# Reading the interface between a minibinder and FliW

The target is the flagellar assembly factor FliW from Cohnella, possibly just one domain of it. The surface the binder covers includes an exposed strand edge lined with acidic side chains, a hydrophobic stretch rich in aromatic rings, and several surrounding loops. The binder has 76 residues, arranged as a short strand and two helices joined by loops.

Target sequence: MIVQTANFGDIEVDENNLYLFEGGLPGFEESQRFILVNVEGNPSFNYLQSADQPDLVFVLADPFAFFSDYEFDLSDAMMRELALDGQNDVSVRVILNARQGLREATANLTAPLVFNTKKQLGKQIILGQSSYSTRHRLFPAAAGAAKGE

Starting binder sequence: MRIKKNPTEEDLRQGAKDRIDFLKELYKMGADFGSDDDFALKFKSGKVSEEELEEIEKEFLKEFEKYLKKWKEKNQ

The two are predicted to dock like this:
């Protein structure tokens, strides 16, 4: 399929990378069809491009690639919403926030995106009672210092 | 259902490499993520010198090795 994007032009995407987010994402409820775009040669990062809104894209990271202790529970209700039968079809990503620039990028560890890779469903869940940060740094603050620090 | 991964040292090293590779790719594209909402990013034209990028990589790898050392001590 061809997807119009503000940042990448028109891209041809494999329909197997199309995910349905019923009810969208918090704050973006009107976008329900998303394309999980691979970063060539880089399995730890993806773009999540809205197929409904060309100017809406999220940058995602694999939280387990940089926070080895990351873990959480999926409730039975959430597993039913995602049509999950077990762990084999589960993929997890977190949204990066980079409004202060890529060197200051942070990950929201309190609200992972959980994907059913077999049924192509996705949902952002909110981890209650969690000590995780909504703004976990991707690069150390010293590394993000301005040149000439 | 409990979602938990137990990465090996090799997985963590690959994750570190993936972060550096992603940074380099975005800088080559002139990307700038200091834009709009917490949940939406836009690419903007931006340039970082090759020297600055090398400095960022060196500092990150130094901090990553410190992290990895602590991780090994904890997971022995």
């Amino acid at each position: 399929m061809i997807v119009q994007t503000a940042n990448f032009g028109d891209i041809e995407v494999d329909e197997n990378n199309l995910y349905l987010f019923e009810g969208g994402l918090p704050g973006f409820e009107e976008s329900q069809r998303f394309i999980l775009v691979n970063v060539e040669g880089n399995p730890s990062f993806n773009y999540l491009q809205s197929a409904d809104q060309p100017d809406l894209v999220f940058v995602l990271a694999d939280p387990f690639a940089f926070f080895s202790d990351y873990e959480f529970d999926l409730s039975d209700a959430m597993m039913r919403e995602l049509a999950l039968d077990g762990q084999n079809d589960v993929s997890v990503r977190v949204i990066l926030n980079a409004r202060q620039g890529l060197r200051e990028a942070t990950a929201n560890l309190t609200a992972p995106l959980v994907f059913n890779t077999k049924k192509q469903l996705g949902k952002q869940i909110i981890l209650g009672q969690s000590s995780y940060s909504t703004r976990h740094r991707l690069f150390p603050a010293a590394a993000g210092a301005a040149k000439g620090e | 259902m409990r979602i938990k991964k137990n990465p090996t040292e090799e997985d963590l090293r690959q994750g570190a490499k993936d972060r550096i590779d992603f940074l380099k790719e975005l800088y080559k594209m002139g990307a700038d993520f200091g834009s709009d909402d917490d949940f939406a990013l836009k690419f903007k034209s931006g340039k970082v010198s090759e020297e600055e990028l090398e400095e960022i990589e060196k500092e990150f790898l130094k901090e990553f090795e410190k992290y990895l050392k602590k991780w090994k001590e904890k997971n022995q």

Every structure and binding outcome here is computed, and nothing has been measured. Each candidate mutates the current lead, initially the starting binder, and is compared with it. Mutated residues always belong to the binder, and their contact partners to the target.

## Arginine in place of Lys4

Problem: Lys4, just past the binder's strand, forms a salt bridge with target Glu71. Does arginine here leave predicted binding better or worse?

Solution: Neither; predicted binding looks about equal, and the lead is unchanged. Arginine keeps the bridge, so either positive side chain seems to serve.

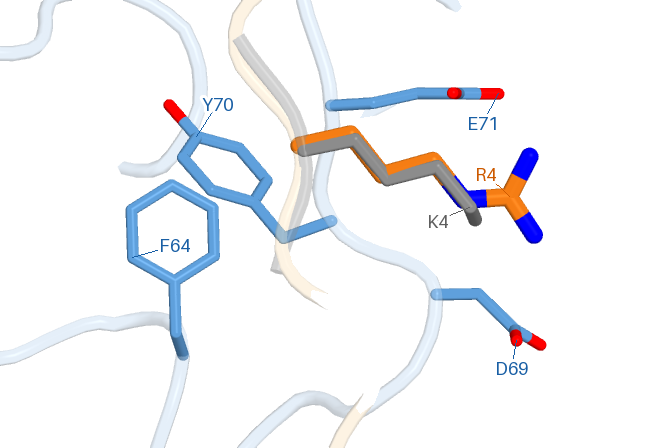
Arginine in place of Lys4 near target Asp69 and Glu71, with the old side chain gray, the new one orange and target residues blue. Each close-up shows one of several predicted models, with close polar atoms joined by dashes; the description keeps to bonds found in a majority of the models.

## Leucine in place of Ser45

Problem: Ser45, in the loop between the helices, makes no lasting target contact. Does leucine strengthen the modelled hold?

Solution: Yes, it strengthens predicted binding, and this candidate becomes the current lead. Leu45 packs against target Leu102 and forms a backbone hydrogen bond with it. Binder Phe33 leaves that region for target Asn7, Phe8 and Tyr47. A hydrophobic partner for Leu102 plausibly helps settle the loop.

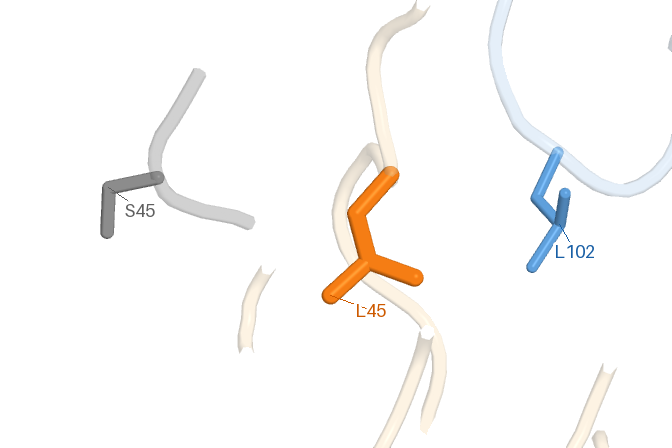
Leucine in place of Ser45 beside target Leu102, with the old binder overlaid on the new pose.

## Tryptophan in place of Arg19, isoleucine in place of Lys44

Problem: Arg19, in the first helix, lies against target Phe45, Phe66, Leu138 and Phe139 and hydrogen-bonds to the Leu138 backbone. Loop residue Lys44 makes backbone bonds with Ala98 and Leu102. Is this pair a predicted upgrade?

Solution: No, it is a predicted downgrade and is dropped. The pose shifts. Trp19 reaches Ala105 but loses Phe139 and the hydrogen bond, while Ile44 has no stable contact. Either mutation could be responsible.

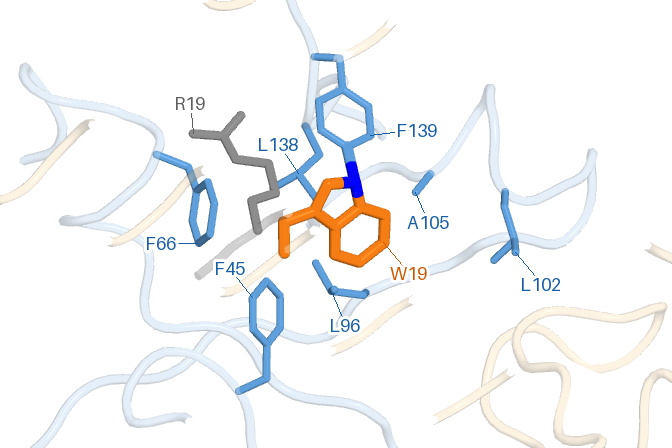
Tryptophan in place of Arg19 among target Phe45, Phe66, Leu138 and Phe139.

## Lysine in place of Ile3, asparagine in place of Glu52

Problem: Ile3 pairs its strand backbone with target Phe72 and packs against Phe72 and Leu74. Glu52, in the second helix, grazes Arg103. Should these mutations enter affinity maturation?

Solution: No; they are predicted to undermine binding severely, and the model cannot place the binder reliably. A charge in Ile3's hydrophobic site is a plausible cause, though neither mutation is tested alone.

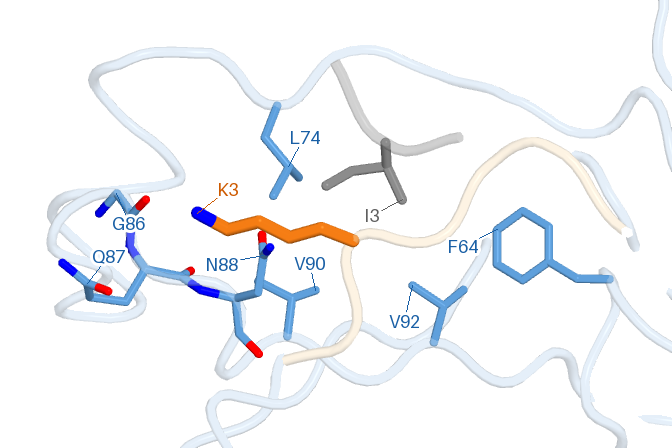
Lysine in place of Ile3, overlaid on the earlier pose near target Phe64, Leu74 and Val90.

## Methionine in place of Lys4, asparagine in place of Leu23

Problem: Lys4 bridges to target Glu71, and Leu23, in the first helix, contacts Leu102 and Phe139. Will this pair let the binder engage more strongly in the model?

Solution: No, far less strongly by prediction, so it is dropped. Met4 touches Glu71 without a salt bridge, and polar Asn23 loses Leu102. Both losses may contribute.

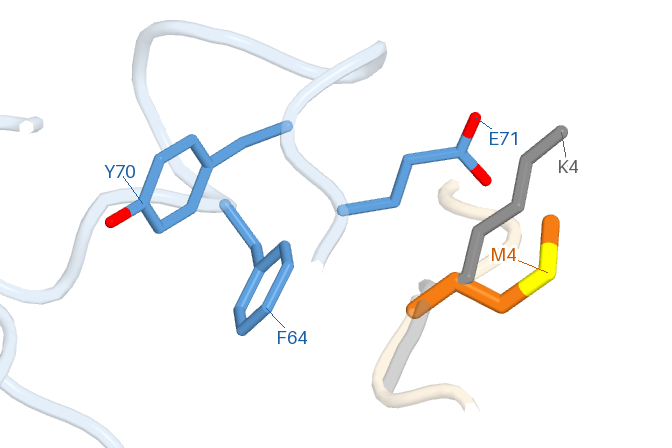
Methionine in place of Lys4 near target Phe64, Tyr70 and Glu71.

## Glycine in place of Lys42, methionine in place of Ile56

Problem: Loop residue Lys42 makes backbone bonds with target Ala98 and Arg99 and rests against Arg99. Ile56, in the second helix, contacts Arg103 and Phe139. Is predicted binding better or worse with this pair?

Solution: Better, by prediction, and both mutations join the lead. Gly42 keeps the backbone bonds, and Met56 keeps isoleucine's partners. Binder Phe39 replaces Phe33 at target Asn7, Phe8 and Tyr47. Glycine's flexibility may ease this rearrangement, but the credit cannot be divided.

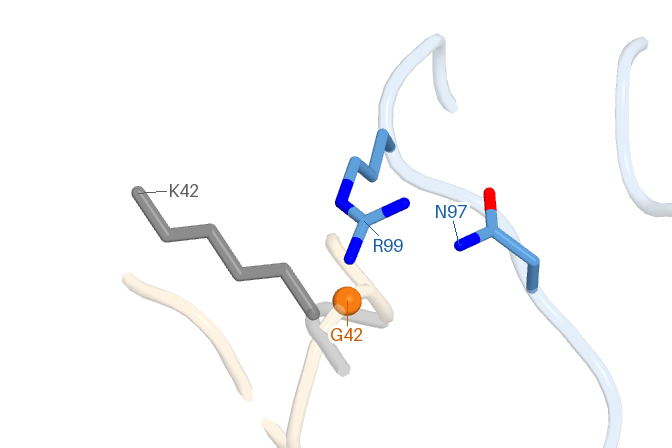
Glycine in place of Lys42 near target Asn97 and Arg99.

## Phenylalanine in place of Asp18, asparagine in place of Phe39

Problem: Asp18, in the first helix, hydrogen-bonds with target Asn42 and Ser44. Loop residue Phe39 bonds to Asn7 through its backbone and contacts Phe8, Tyr47 and Val59. Do these mutations strengthen the modelled hold?

Solution: No, predicted binding gets much weaker, and the lead stands. Phe18 loses the Ser44 bond, and Asn39 only brushes Arg99. Binder Leu41 also loses its backbone bond with target Val57. Lost hydrogen bonding and lost aromatic packing could each matter.

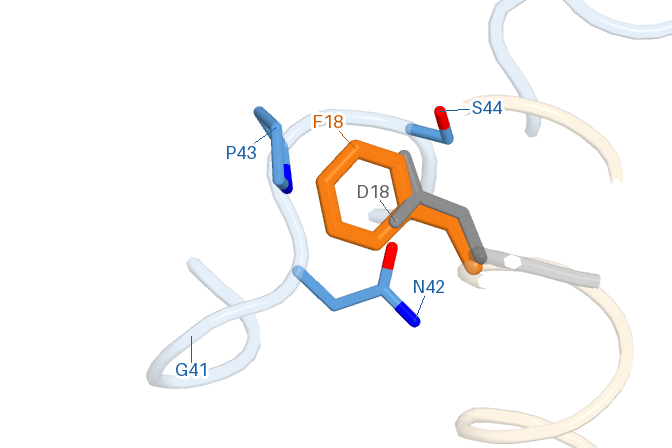
Phenylalanine in place of Asp18 beside target Asn42, Pro43 and Ser44.

## Glycine in place of Ala40

Problem: Loop residue Ala40 sits against target Val57 and Phe58. Is glycine a predicted upgrade?

Solution: No, it is a predicted downgrade and is dropped. Gly40 makes a backbone bond to Asn97 instead, and binder Phe33 displaces Phe39 at target Phe8 and Tyr47. Removing the methyl group probably costs packing and loosens the loop.

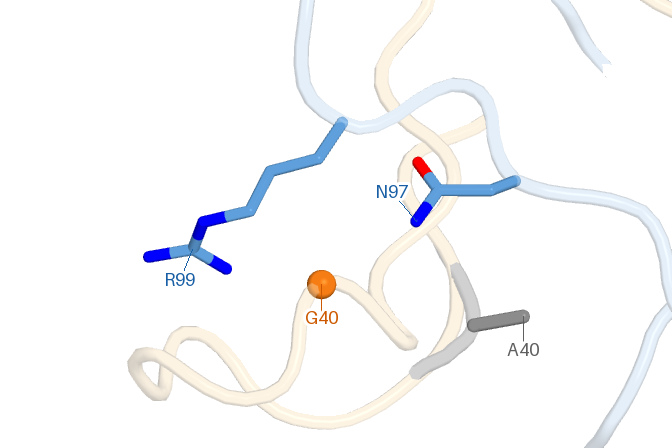
Glycine in place of Ala40 near target Asn97 and Arg99, with the old binder overlaid on the new pose.

## Phenylalanine in place of Leu12, arginine in place of Lys44

Problem: Leu12, in the first helix, grazes target Ala65 and Ser68. Lys44 makes a backbone bond with Ala98. Should this pair enter affinity maturation?

Solution: No; it is predicted to undermine binding badly. Phe12 packs against Ser68 and Arg44 adds Arg99 and Leu102, while binder Phe39 leaves target Asn7, Phe8 and Tyr47. These contacts do not explain so large a drop.

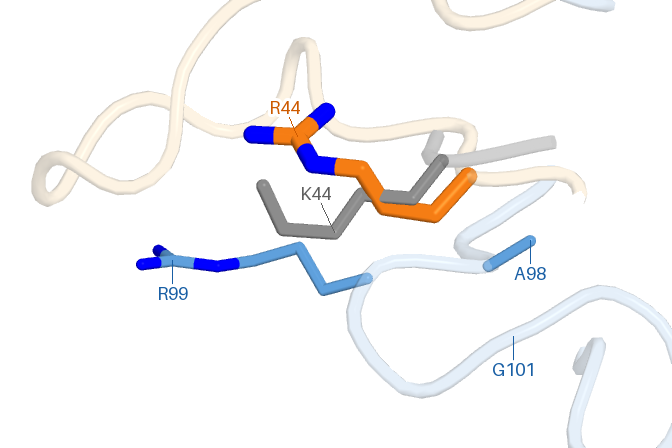
Arginine in place of Lys44 near target Ala98, Arg99 and Gly101.

## Histidine in place of Arg2, arginine in place of Lys4

Problem: Arg2, on the strand, forms salt bridges with target Glu71 and Asp73, and Lys4 bridges to Glu71. Will the binder engage more strongly in the model with this pair?

Solution: No, less strongly by prediction, so the lead stands. Arg4 adds a bridge to Asp69, but His2 turns arginine's bridges into hydrogen bonds. Since Arg4 alone is neutral in the starting binder, lost charge at position 2 is the likelier cause.

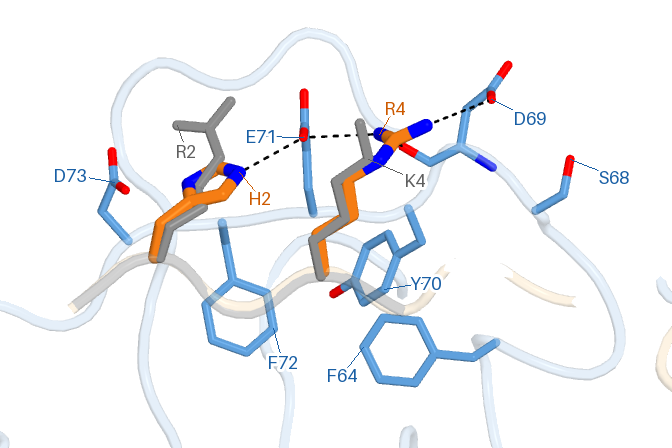
Histidine in place of Arg2 and arginine in place of Lys4 near target Asp69, Glu71 and Asp73.

## Arginine in place of Lys74

Problem: Lys74, late in the second helix, forms a salt bridge with target Asp69. Does arginine leave predicted binding better or worse?

Solution: Neither; predicted binding is about equal, and lysine stays. The bridge survives, suggesting that either positive side chain fits.

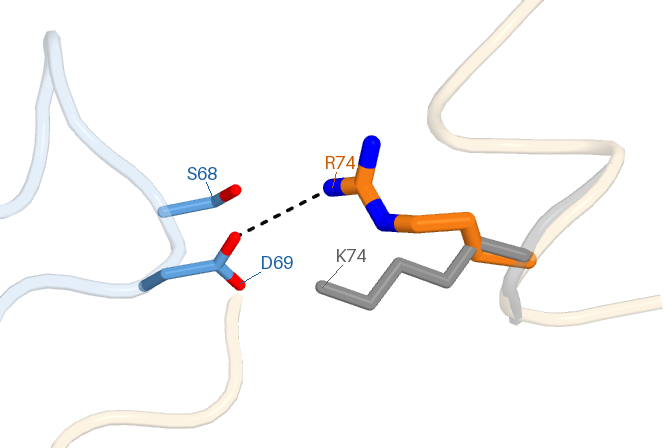
Arginine in place of Lys74 near target Ser68 and Asp69.

## Glutamine in place of Phe43

Problem: Loop residue Phe43 packs against target Val59, Leu96, Asn97, Ala98 and Leu102. Does glutamine strengthen the modelled hold?

Solution: No, predicted binding gets weaker, and Phe43 stays. Gln43 finds no lasting contact, and binder Phe39 loses target Phe8 and Tyr47. A polar amide seems a poor substitute for a ring on this largely hydrophobic patch.

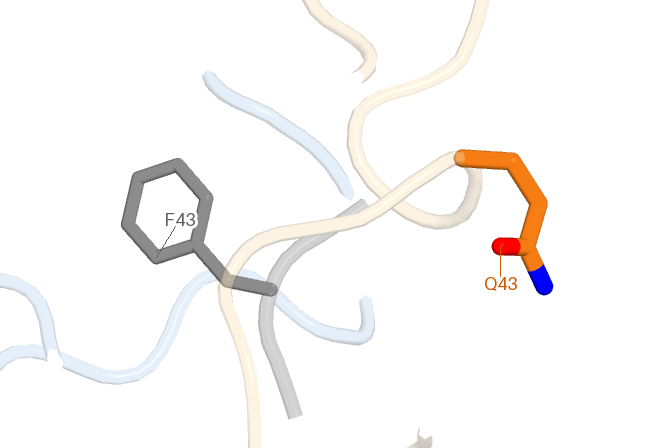
Glutamine in place of Phe43, with the old binder overlaid on the new pose and no target residue near enough to draw.

## Valine in place of Leu26

Problem: Leu26, in the first helix, contacts target Leu102. Is valine a predicted upgrade?

Solution: No, it is a predicted downgrade and is dropped. Val26 still reaches Leu102, but binder Arg19, Phe22 and Phe43 lose packing with target Leu138, Tyr47 and Asn97, respectively. Shorter and less suited to helices, valine may unsettle its neighbors.

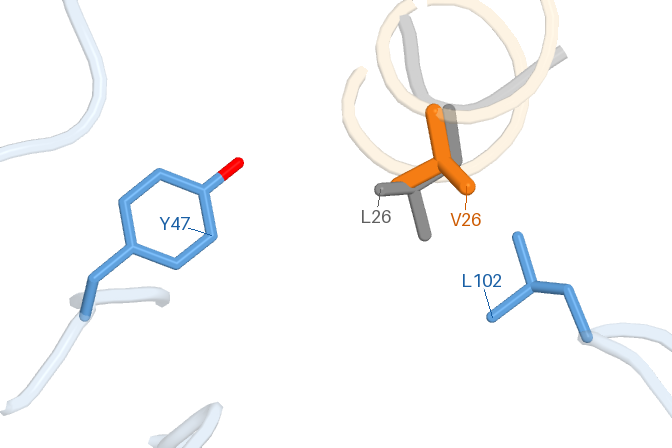
Valine in place of Leu26 near target Tyr47 and Leu102.

## Phenylalanine in place of Leu23

Problem: Leu23 lies against target Leu102 and Phe139. Should phenylalanine enter affinity maturation?

Solution: It is optional; predicted binding seems unaffected, and the lead keeps leucine. The ring adds Ala105 and Leu138, while binder Phe33 replaces Phe39 at target Phe8 and Tyr47. The site apparently has room for a larger hydrophobic group without rewarding it.

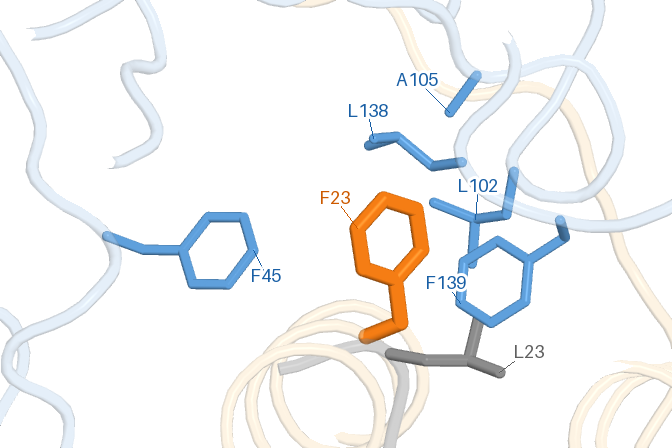
Phenylalanine in place of Leu23 among target Leu102, Ala105, Leu138 and Phe139.

## Asparagine in place of Lys44, leucine in place of Val48

Problem: Lys44 makes a backbone bond with target Ala98, and Val48, in the same loop, contacts Leu102. Will this pair let the binder engage more strongly in the model?

Solution: Yes, more strongly by prediction, and both mutations join the lead. Asn44 keeps the bond, while Leu48 only skims Leu102. Binder Leu41 takes over from Phe39 at target Asn7 and Phe8. The gain may come from a better-seated loop, but neither mutation is isolated.

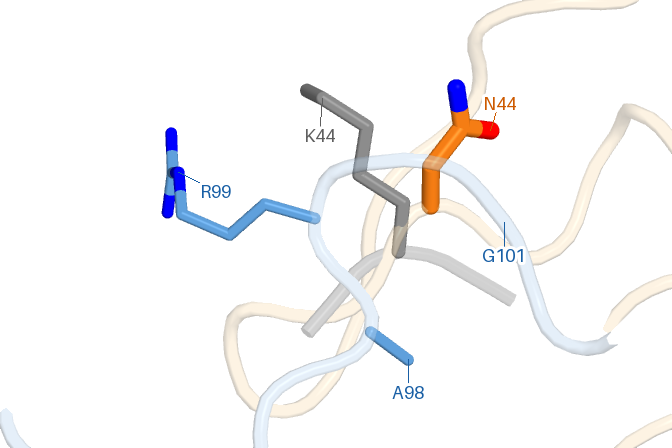
Asparagine in place of Lys44 near target Ala98, Arg99 and Gly101.

## Tyrosine in place of Phe43, lysine in place of Glu59

Problem: Phe43 contacts target Val59, Leu96, Asn97 and Ala98. Glu59, in the second helix, brushes Arg103 and the stretch from Pro140 to Ala143. Is predicted binding better or worse with this pair?

Solution: Worse, by prediction, so the lead stands. Tyr43 trades packing against Leu96 for a bond to its backbone, and Lys59 touches Pro140 and bonds to the Ala141 backbone. Burying a hydroxyl or bringing positive charge near Arg103 might outweigh the new bonds.

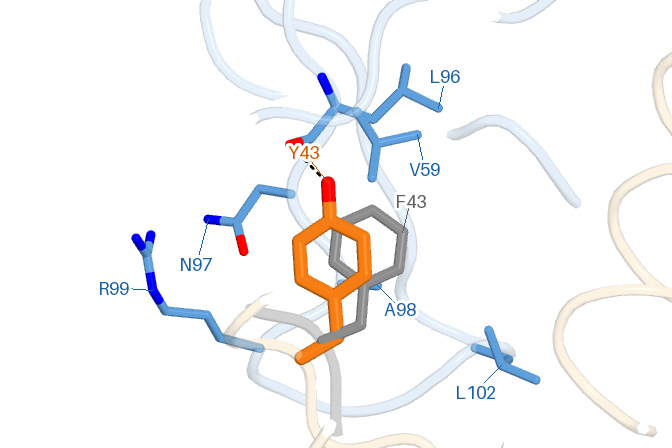
Tyrosine in place of Phe43 among target Val59, Leu96, Asn97 and Ala98.

## Lysine in place of Phe39

Problem: In the current lead, Phe39 only grazes target Arg99. Does lysine strengthen the modelled hold?

Solution: No, predicted binding gets weaker, and Phe39 stays. Lys39 skims Phe28, while binder Leu41 loses target Tyr47 and its bond to Asn7. The ring may support the loop's shape even when it hardly meets the target.

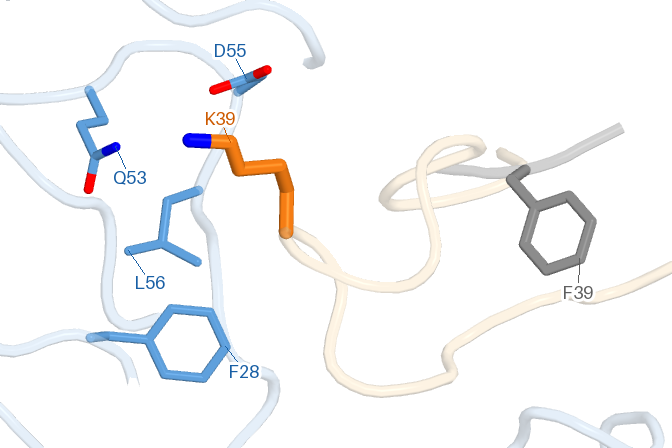
Lysine in place of Phe39 near target Phe28, Asp55 and Leu56, with the old binder overlaid on the new pose.

## Glutamate in place of Lys69, lysine in place of Glu73

Problem: Lys69 and Glu73, in the second helix, have no lasting target contacts. Is swapping their charges a predicted upgrade?

Solution: No, it is a predicted sideways move and is not kept. Both positions stay clear of the target, which probably explains the indifference.

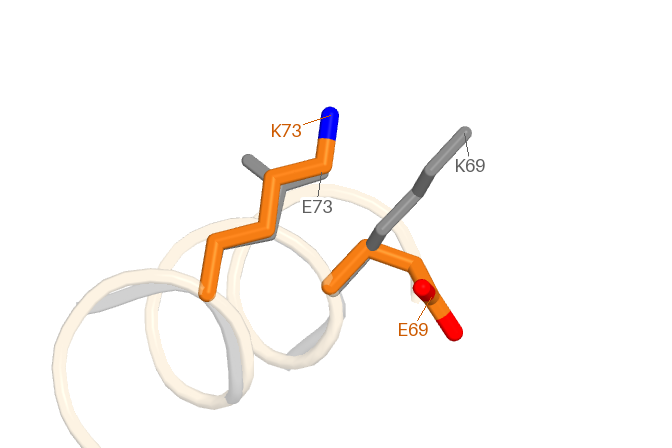
Glutamate in place of Lys69 and lysine in place of Glu73, with no target residue near enough to draw.

## The resulting binder

The best design carries glycine in place of Lys42, asparagine in place of Lys44, leucine in place of Ser45, leucine in place of Val48 and methionine in place of Ile56. It is predicted to bind far better than the starting binder, and its interface is modelled with confidence.

Final binder sequence: MRIKKNPTEEDLRQGAKDRIDFLKELYKMGADFGSDDDFALGFNLGKLSEEELEEMEKEFLKEFEKYLKKWKEKNQ

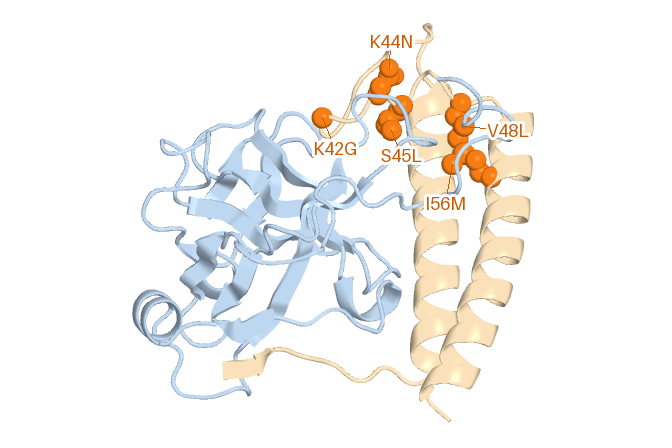
The final complex, with the target pale blue, the binder pale orange and side chains that differ from the start as orange spheres.

## What FliW wants from a binder

Along the target's strand edge, the predictions favor backbone pairing with Phe72 and Leu74, a hydrophobic side chain at binder position 3, and positive charge at positions 2 and 4 facing Glu71 and Asp73. Lysine and arginine serve equally at positions 4 and 74.

In the binder's first helix, the favored design has Asp18 bonding to target Ser44, Arg19 and Phe22 against the aromatic surface around target Phe45, and leucine-sized hydrophobic residues at 23 and 26 against target Leu102. In the second helix, Met56 and Phe60 cover target Phe139. Evidence for several of these positions comes only from paired mutations or modelled contacts.

Most accepted mutations lie in the loop between the helices. There the predictions favor Leu45 against target Leu102, Phe43 against target Val59 and Leu96, and retention of Phe39 and Ala40. Gly42 and Asn44, which bond to the target through their backbones, are each supported only as half of a pair.

The predictions disfavor polar or charged replacements at hydrophobic positions, loss of positive charge beside the acidic strand, and smaller side chains at binder positions 26 and 40. Added bulk or extra contacts alone do not reliably improve predicted binding.